# Mutating a minibinder against a VapC family toxin

The target was a VapC family toxin from a type II toxin-antitoxin system of Cyanophyceae, and the sequence used may represent just one domain. Its binding site combined an exposed strand edge with the neighbouring helices and loops.

Target sequence: MCNQFKNDLLSEYQVVEITVHIINSAMALAEIRGLRGYDAVQLAAACTINALCITNGLPPMNFASADNELNAAAASEGLMIENPNQYP

Starting minibinder, 64 residues: RSLLDILKSGRPIVAVASDEEDVAAVRRMVRELEQSEDVEIIFREEFEFDGEPGLMVVLRARPQ

The two are predicted to dock like this:
Amino acid sequence: MCNQFKNDLLSEYQVVEITVHIINSAMALAEIRGLRGYDAVQLAAACTINALCITNGLPPMNFASADNELNAAAASEGLMIENPNQYP
Amino acid sequence: RSLLDILKSGRPIVAVASDEEDVAAVRRMVRELEQSEDVEIIFREEFEFDGEPGLMVVLRARPQ
Repeated sequence: MCNQFKNDLLSEYQVVEITVHIINSAMALAEIRGLRGYDAVQLAAACTINALCITNGLPPMNFASADNELNAAAASEGLMIENPNQYP
Repeated sequence: RSLLDILKSGRPIVAVASDEEDVAAVRRMVRELEQSEDVEIIFREEFEFDGEPGLMVVLRARPQ
């Protein structure tokens, strides 16, 4: 089940399978930006997705989070930020 | 300008949350975006750490 689900996404979302790269990036982000571990993992995954979009000539993505500290870190990484709480 | 307009421009949204309040905010955003027939969720992962829920959702405009 899980492997079939990932295979169905691979043609569009291969970045999800780059687990080692994401974990290494998350460790650096946690140290540099002072993020909690899984906040760092989520940001690292988003950065990886964004880089893959750009590398493949696709539009860059938007990062959406209600966490102001995480959003500041994401902006420092060059991501475009949207906050769900700013939309009534 | 709206989140739907961002999606329709071809830019995916990666939405994340790591506590109950933020998960609720992301779920509300996703629910509103899903009202459009032109939006699809292409990835969803839910988790729990130390009693707190977490969520990651990736949305894009449906291919036409």

The binder's Pro12, Val14 and Val16 paired, backbone to backbone, with target Asn62 and Ala64. Its helices lay against the target's Glu82 to Tyr87 loop, while its other strands reached Tyr38 and Gln42. All structures and outcomes here came from prediction, and no affinity was measured. Each variant was compared with its parent, the best design up to that point.

## Pro12Gln + Val16Leu

Besides pairing with the target strand, binder Pro12 rested on target Met61, and Val16 on Gln42 and Phe63. The variant scored far below the parent and could not be placed reliably. Either mutation may have upset the strand pairing.

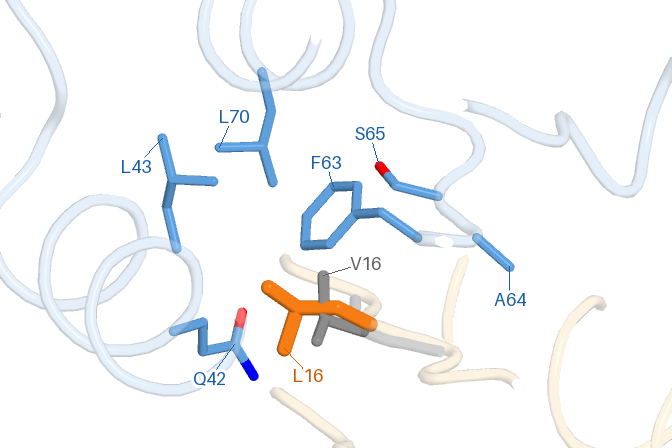
Val16Leu overlaid on the parent's pose near target Gln42, Phe63 and Ala64, with the old side chain gray, the new one orange and target residues blue. Each close-up shows one of several predicted models, with close polar atoms joined by dashes; the text counts only contacts that most of the models share.

## Ile6Val + Phe49Trp

Ile6, in the binder's first helix, touched target Asn62 and Glu82, while Phe49 on its second strand met Tyr38. The modelled interaction got weaker. Trp49 still met Tyr38, but the shorter Val6 no longer reached Glu82, a possible source of the loss.

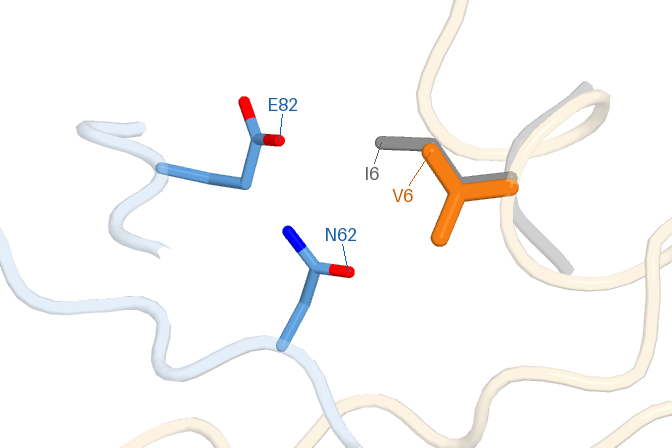
Ile6Val beside target Asn62 and Glu82.

## Ala17Thr + Ser18Val + Met29Leu

Binder Ala17 grazed target Gln42, Ser18 hydrogen-bonded to Arg36 and Asp39 and touched Tyr38, and Met29 lay against Ala64 and Pro84. These mutations were expected to hurt badly, and no dependable binding mode emerged. Valine lacks serine's hydrogen-bonding hydroxyl, although the other changes could also have contributed.

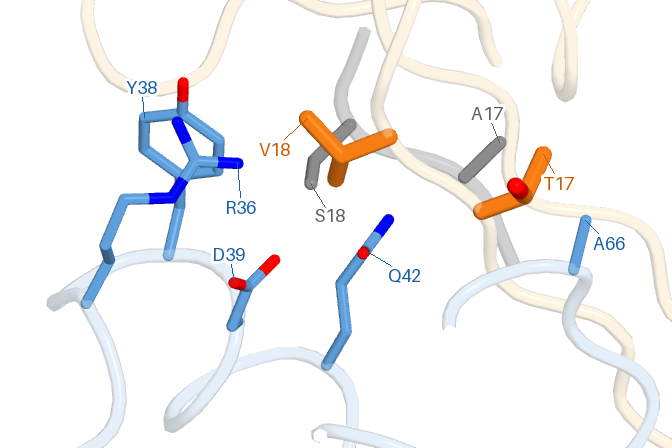
Ser18Val and Ala17Thr overlaid on the parent's pose, with target Arg36, Tyr38, Asp39 and Gln42.

## Phe43Met + Phe49His + Met56Ile

In the binder's sheet, Phe43 had no consistent partner, Phe49 touched target Tyr38, and Met56 touched Gln42. The modelled interaction became much weaker. Met43 stayed out of contact and His49 kept Tyr38, but Ile56 left Gln42 and only brushed Ala45. Poorer packing at 56, or a disturbed fold around 43, might have been responsible.

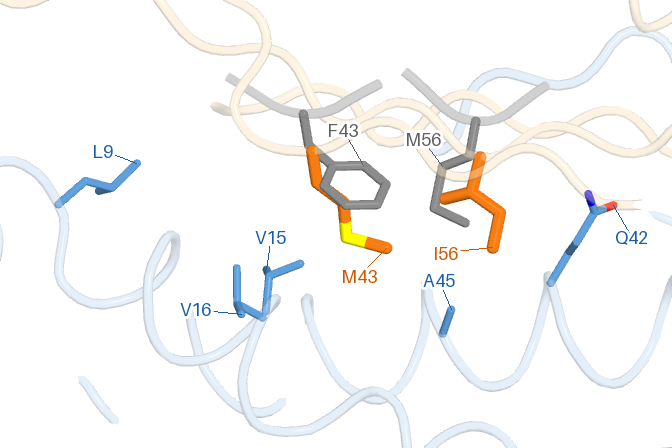
Met56Ile and Phe43Met, with target Leu9, Val15, Val16, Gln42 and Ala45.

## Leu3Glu + Glu52Leu

Binder Leu3 leaned on target Glu82 and Tyr87, whereas Glu52 made no lasting contact. This variant scored below the parent. Glu3 gained hydrogen bonds to target Gln86 and Tyr87, binder Arg28 bonded to the Tyr87 backbone, and Leu52 skimmed Tyr38. Repulsion between Glu3 and target Glu82 may have outweighed those gains.

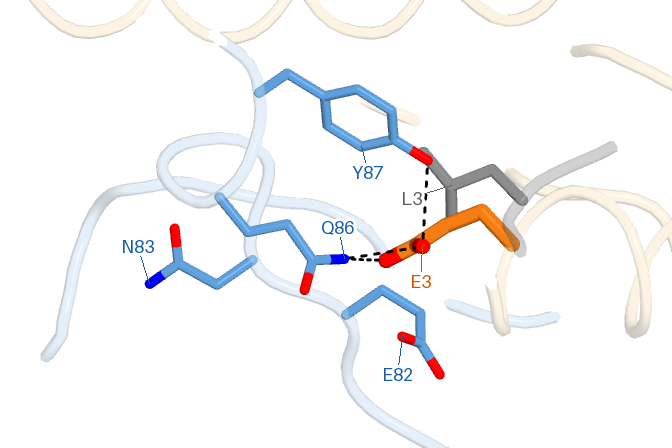
Leu3Glu among target Glu82, Asn83, Gln86 and Tyr87.

## Ala17His + Ile42Val

Binder Ala17 lay just within reach of target Gln42, and binder Ile42 had no regular partner. The pair scored far below the parent, with no trustworthy placement. A bulky histidine beside the paired strand may have been hard to accommodate.

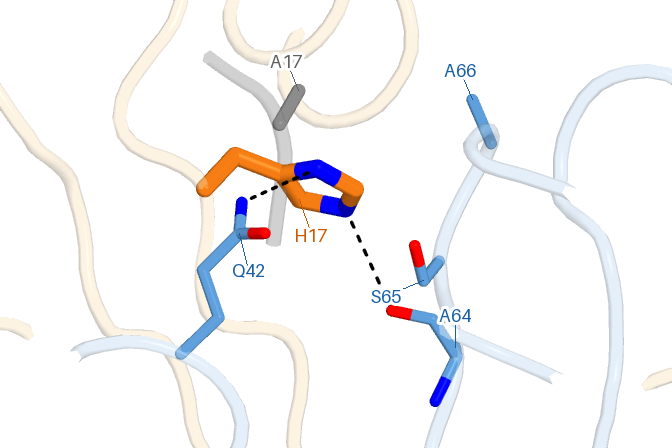
Ala17His near target Gln42, Ala64, Ser65 and Ala66.

## Ile6Val + Arg11Gln

Binder Ile6 contacted target Asn62 and Glu82. The loop residue Arg11 touched target Met80 and hydrogen-bonded to Asn62 and the Pro60 backbone. Replacing both was expected to hurt. Val6 again lost Glu82, Gln11 merely rested on Pro59, and binder Ser18 lost its bond to Arg36. Any of these losses could have mattered.

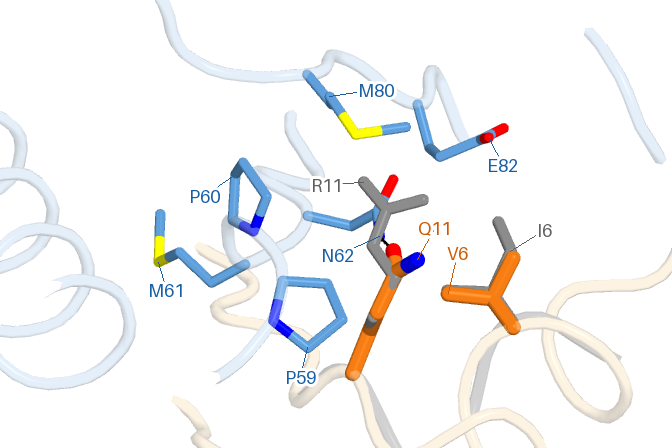
Arg11Gln and Ile6Val, with target Pro59, Pro60, Asn62, Met80 and Glu82.

## Arg11His + Met56Phe

Binder Arg11 engaged target Pro60, Asn62 and Met80, while Met56 touched only Gln42. The modelled interaction got stronger, and both mutations were carried forward. His11 kept the Pro60 backbone bond and nestled against Pro59 and Pro60. Phe56 spanned Gln42, Ala45 and Ile49, so fuller coverage of that target helix plausibly contributed.

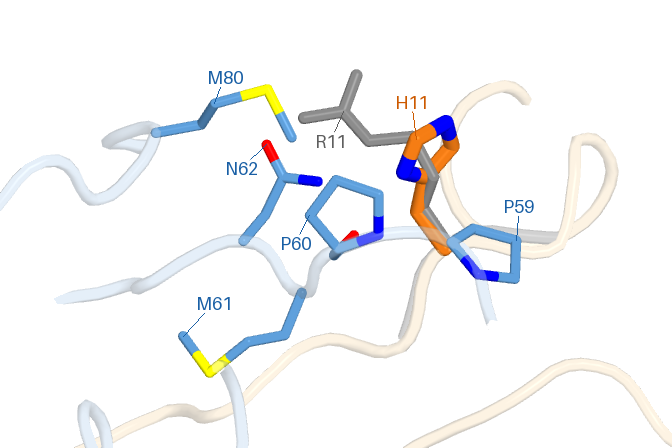
Arg11His beside target Pro59, Pro60, Asn62 and Met80.

## Pro12Leu + Phe49His

In the new parent, Pro12 sat against target Met61 and paired with Asn62, and Phe49 contacted Tyr38. The variant scored above the parent and replaced it. Leu12 preserved proline's contacts and added Cys53, while His49 stayed on Tyr38. Leucine's longer hydrophobic reach was a likely benefit, even though binder His11 lost its packing against Pro60.

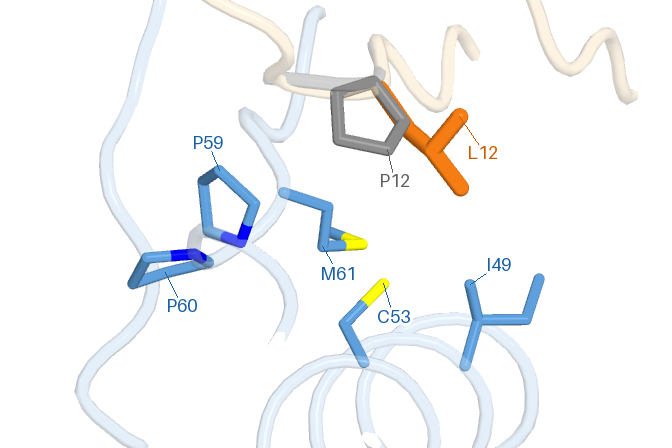
Pro12Leu near target Ile49, Cys53 and Met61.

## Val14Leu + Asp22Glu + Leu55Ser

Binder Val14 fitted against target Ile49 and Met61, Asp22 touched Ala66 near Asp67, and the Leu55 backbone bonded to Gln42. The modelled interaction weakened sharply. The backbone bonds survived, but Leu14 traded Ile49 for Ala46 and Phe63, Glu22 left Ala66 while remaining near the like-charged Asp67, and binder Met29 lost Ala64. The larger side chains may have shifted the fit.

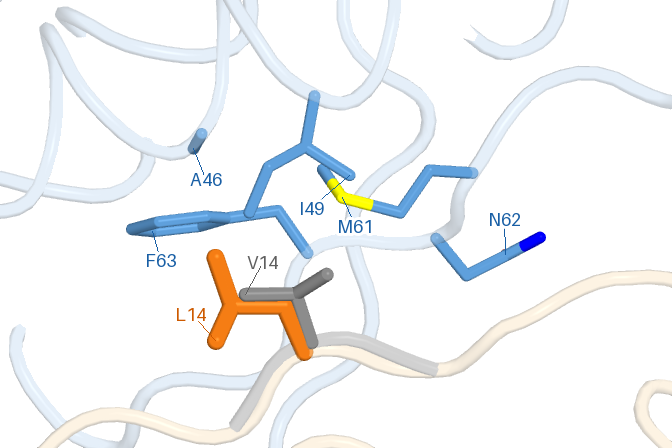
Val14Leu among target Ala46, Ile49, Met61 and Phe63.

## Ala15Gln + Phe47Met

Binder Ala15 made glancing contact with target Ala64, and Phe47 lay against Tyr38. This combination was expected to hurt greatly, and its position on the target was uncertain. Crowding at the paired strand and loss of aromatic packing were both possible causes.

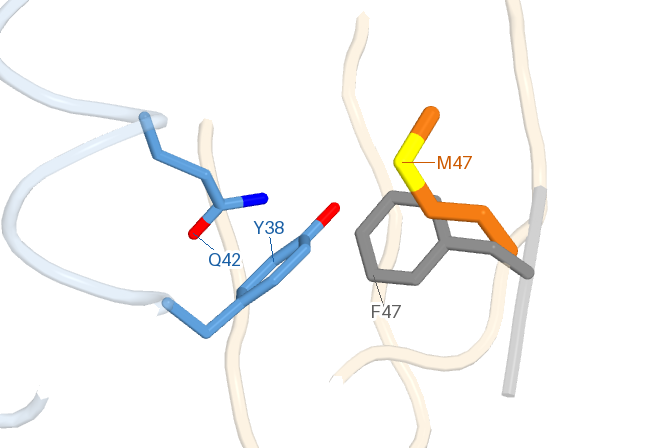
Phe47Met overlaid on the parent's pose, with target Tyr38 and Gln42.

## Ala15Gly + Ala17Gly

Binder Ala15 brushed target Ala64, and in this parent the Ala17 backbone hydrogen-bonded to Gln42. The variant scored about level with the parent, which was retained. Both glycines preserved those contacts, suggesting that neither methyl group contributed much.

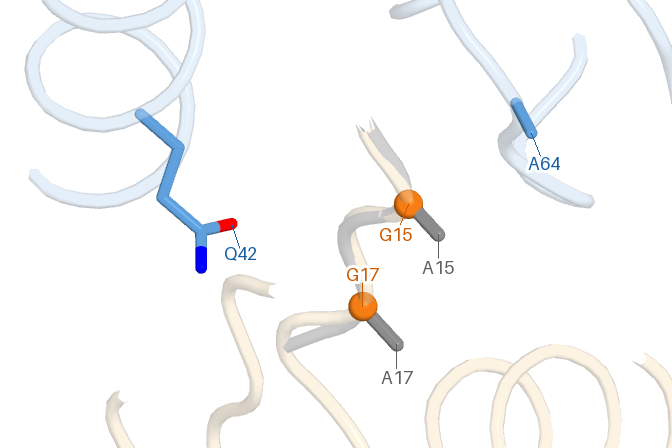
Ala17Gly and Ala15Gly beside target Gln42 and Ala64.

## Ala17Gly + Asp22Ser

Binder Ala17 offered its backbone to target Gln42, while Asp22 touched Ala66 close to Asp67. The modelled interaction was essentially unchanged, so the parent stayed. Gly17 kept its bond, and binder Ser18 gained a backbone bond to Arg36. Ser22 removed a like-charge pairing but scarcely reached Ala66, so the effects may have cancelled.

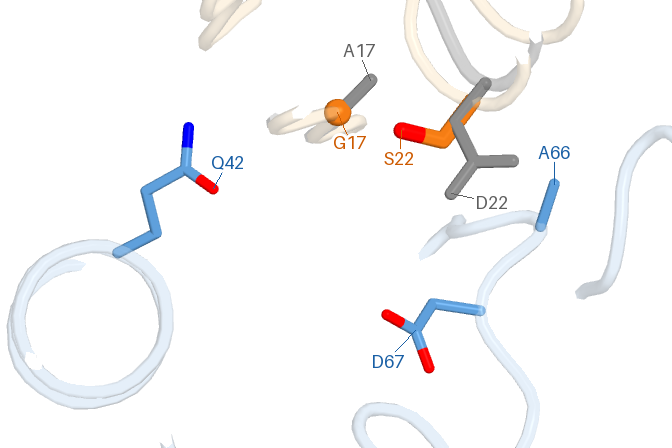
Asp22Ser and Ala17Gly, with target Gln42, Ala66 and Asp67.

## Leu12Phe + Phe56Tyr

Binder Leu12 contacted target Cys53 and Met61, and Phe56 covered Gln42, Ala45 and Ile49. Together the mutations scored far below the parent. Phe12 lost Met61, Tyr56 lost Ala45 while bonding to the Ala46 backbone, and binder Leu55 lost its bond to Gln42. The extra bulk or hydroxyl probably fitted this largely nonpolar surface poorly.

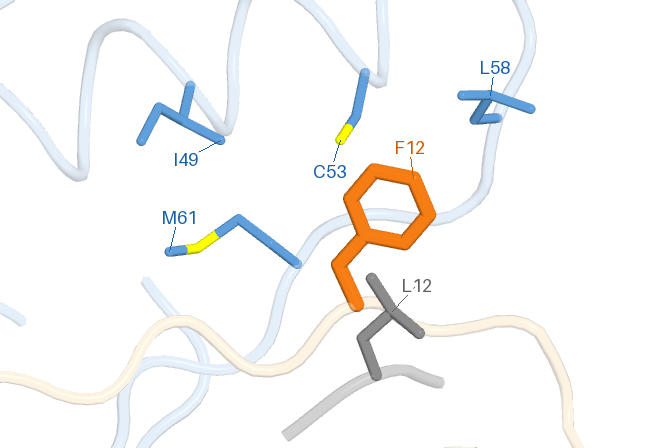
Leu12Phe among target Ile49, Cys53, Leu58 and Met61.

## Leu12Phe + Ala15Ser + Ala17Ile

Along the binder's pairing segment, Leu12 met target Cys53 and Met61, Ala15 grazed Ala64, and Ala17 bonded to Gln42. The changes were expected to hurt severely, and no convincing arrangement was found. Added bulk at 12 or 17 was again a reasonable suspect.

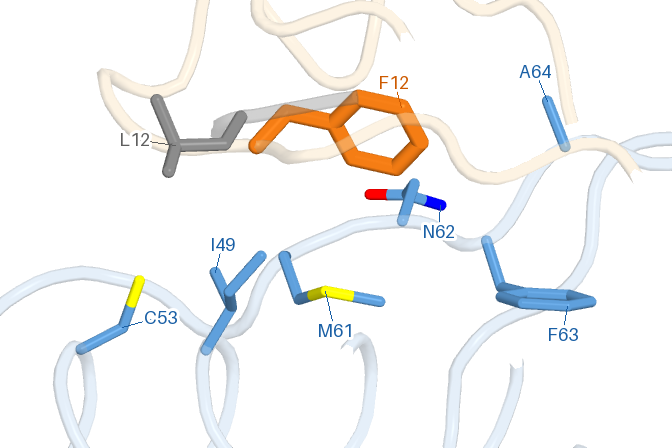
Leu12Phe overlaid on the parent's pose near target Ile49, Cys53, Met61 and Asn62.

## Arg1Lys + His49Ser

Binder Arg1 formed a salt bridge with target Glu82, and His49 touched Tyr38. The variant scored much like the parent and was not kept. Lys1 lost the bridge and only skimmed Tyr87, while Ser49 still reached Tyr38. Apparently neither the bridge nor a ring at 49 was essential.

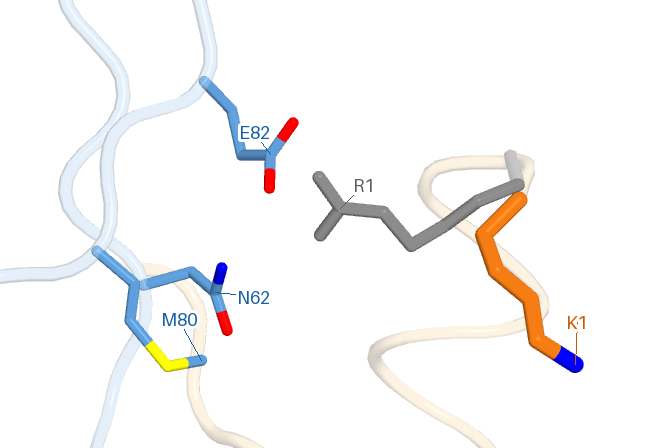
Arg1Lys with target Asn62, Met80 and Glu82.

## Asp22Met + Ala25Leu

On the binder's second helix, Asp22 contacted target Ala66 near Asp67, and Ala25 lightly touched Ala66, Pro84 and Asn85. The modelled interaction got far weaker, leaving the docking unresolved. Larger side chains may have wedged this helix away from the target.

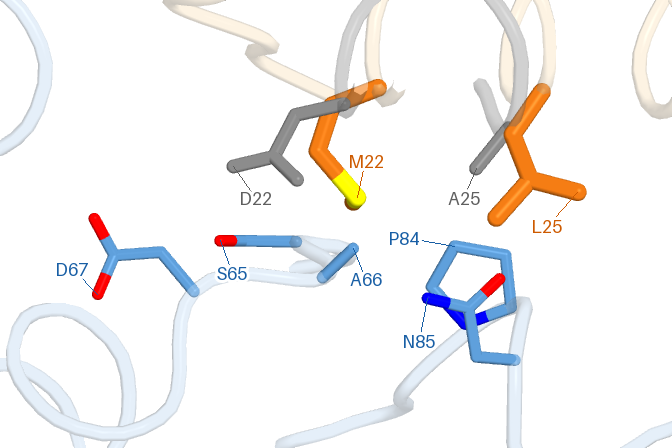
Asp22Met and Ala25Leu overlaid on the parent's pose, with target Ala66, Asp67, Pro84 and Asn85.

## Arg1Lys + Ala17Ser

Binder Arg1 bridged to target Glu82, and the Ala17 backbone bonded to Gln42. This pair scored below the parent. Lys1 again lost the bridge, while Ser17 kept its bond. Elsewhere, binder Asp19 approached the like-charged target Asp67, and binder Arg28 lost a hydrogen bond to Asn85. Since Arg1Lys had been tolerated alongside His49Ser, Ser17 seemed the likelier cause.

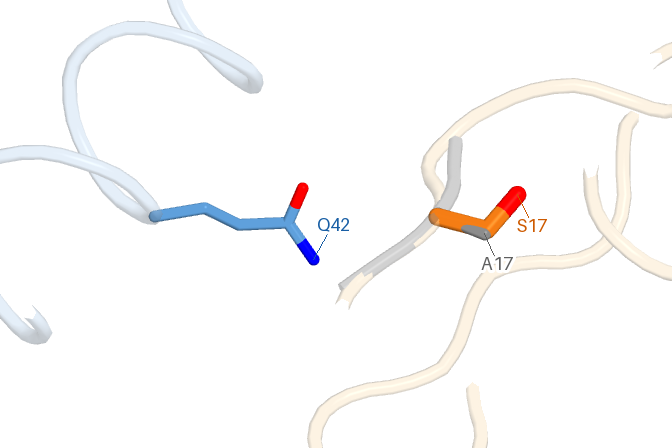
Ala17Ser beside target Gln42.

## Arg1Pro + Glu32Asn + Gln35Ala

Binder Arg1 paired with target Glu82, while Glu32 and Gln35 on the second helix had no persistent partners. These mutations were expected to help, and all were kept. Asn32 hydrogen-bonded to the target's Pro88 backbone, Pro1 grazed Tyr87, and Ala35 remained out of contact. The new bond may have offset losing the salt bridge and binder Arg28's bond to Asn85, but no mutation's effect was isolated.

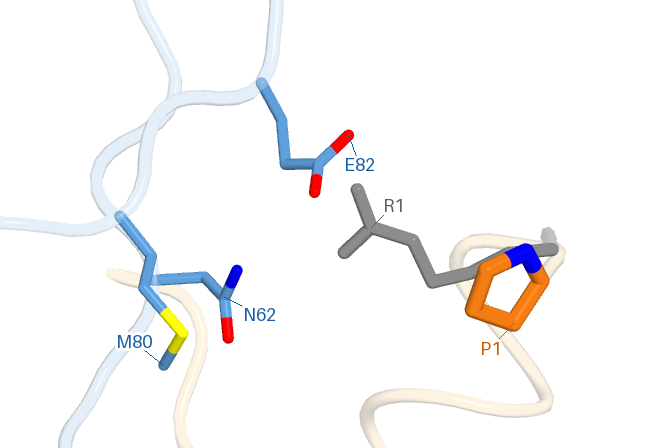
Arg1Pro with target Asn62, Met80 and Glu82.

## The resulting design

The best design carried Arg1Pro + Arg11His + Pro12Leu + Glu32Asn + Gln35Ala + Phe49His + Met56Phe. It scored far above the starting design, and its interface was predicted with confidence.

Final sequence: PSLLDILKSGHLIVAVASDEEDVAAVRRMVRNLEASEDVEIIFREEFEHDGEPGLFVVLRARPQ

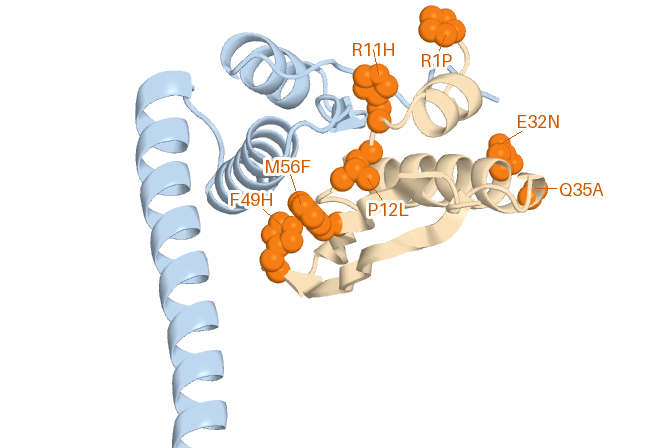
The final complex, with the target pale blue, the binder pale orange and side chains that differ from the start as orange spheres.

## What this target wanted from a binder

The predictions favored an intact backbone pairing with target Asn62 and Ala64, supported by medium-sized aliphatic side chains: binder Leu12 against Cys53, Val14 against Ile49 and Met61, and Val16 against Gln42 and Phe63. Alongside these, they favored Phe56 across the target helix, His11 at the Pro59 and Pro60 loop, and a small polar Ser18 bonding to Arg36 and Asp39.

Around that core, the preferred binder kept hydrophobic Leu3, Ile6 and Met29 against the target's C-terminal loop, aromatic Phe47 on Tyr38, and Arg28 and Asn32 bonding to the Pro84 and Pro88 backbones. Binder positions 1 and 49 appeared more tolerant, while 15 and 17 did best as alanine or glycine.

Because mutations always came in groups, individual preferences remained inferences. With that caution, the predictions argued against enlarging binder positions 14 to 17, 22 or 25, shortening Ile6, placing glutamine or phenylalanine at 12, using isoleucine or tyrosine at 56, or setting an acidic side chain beside target Glu82.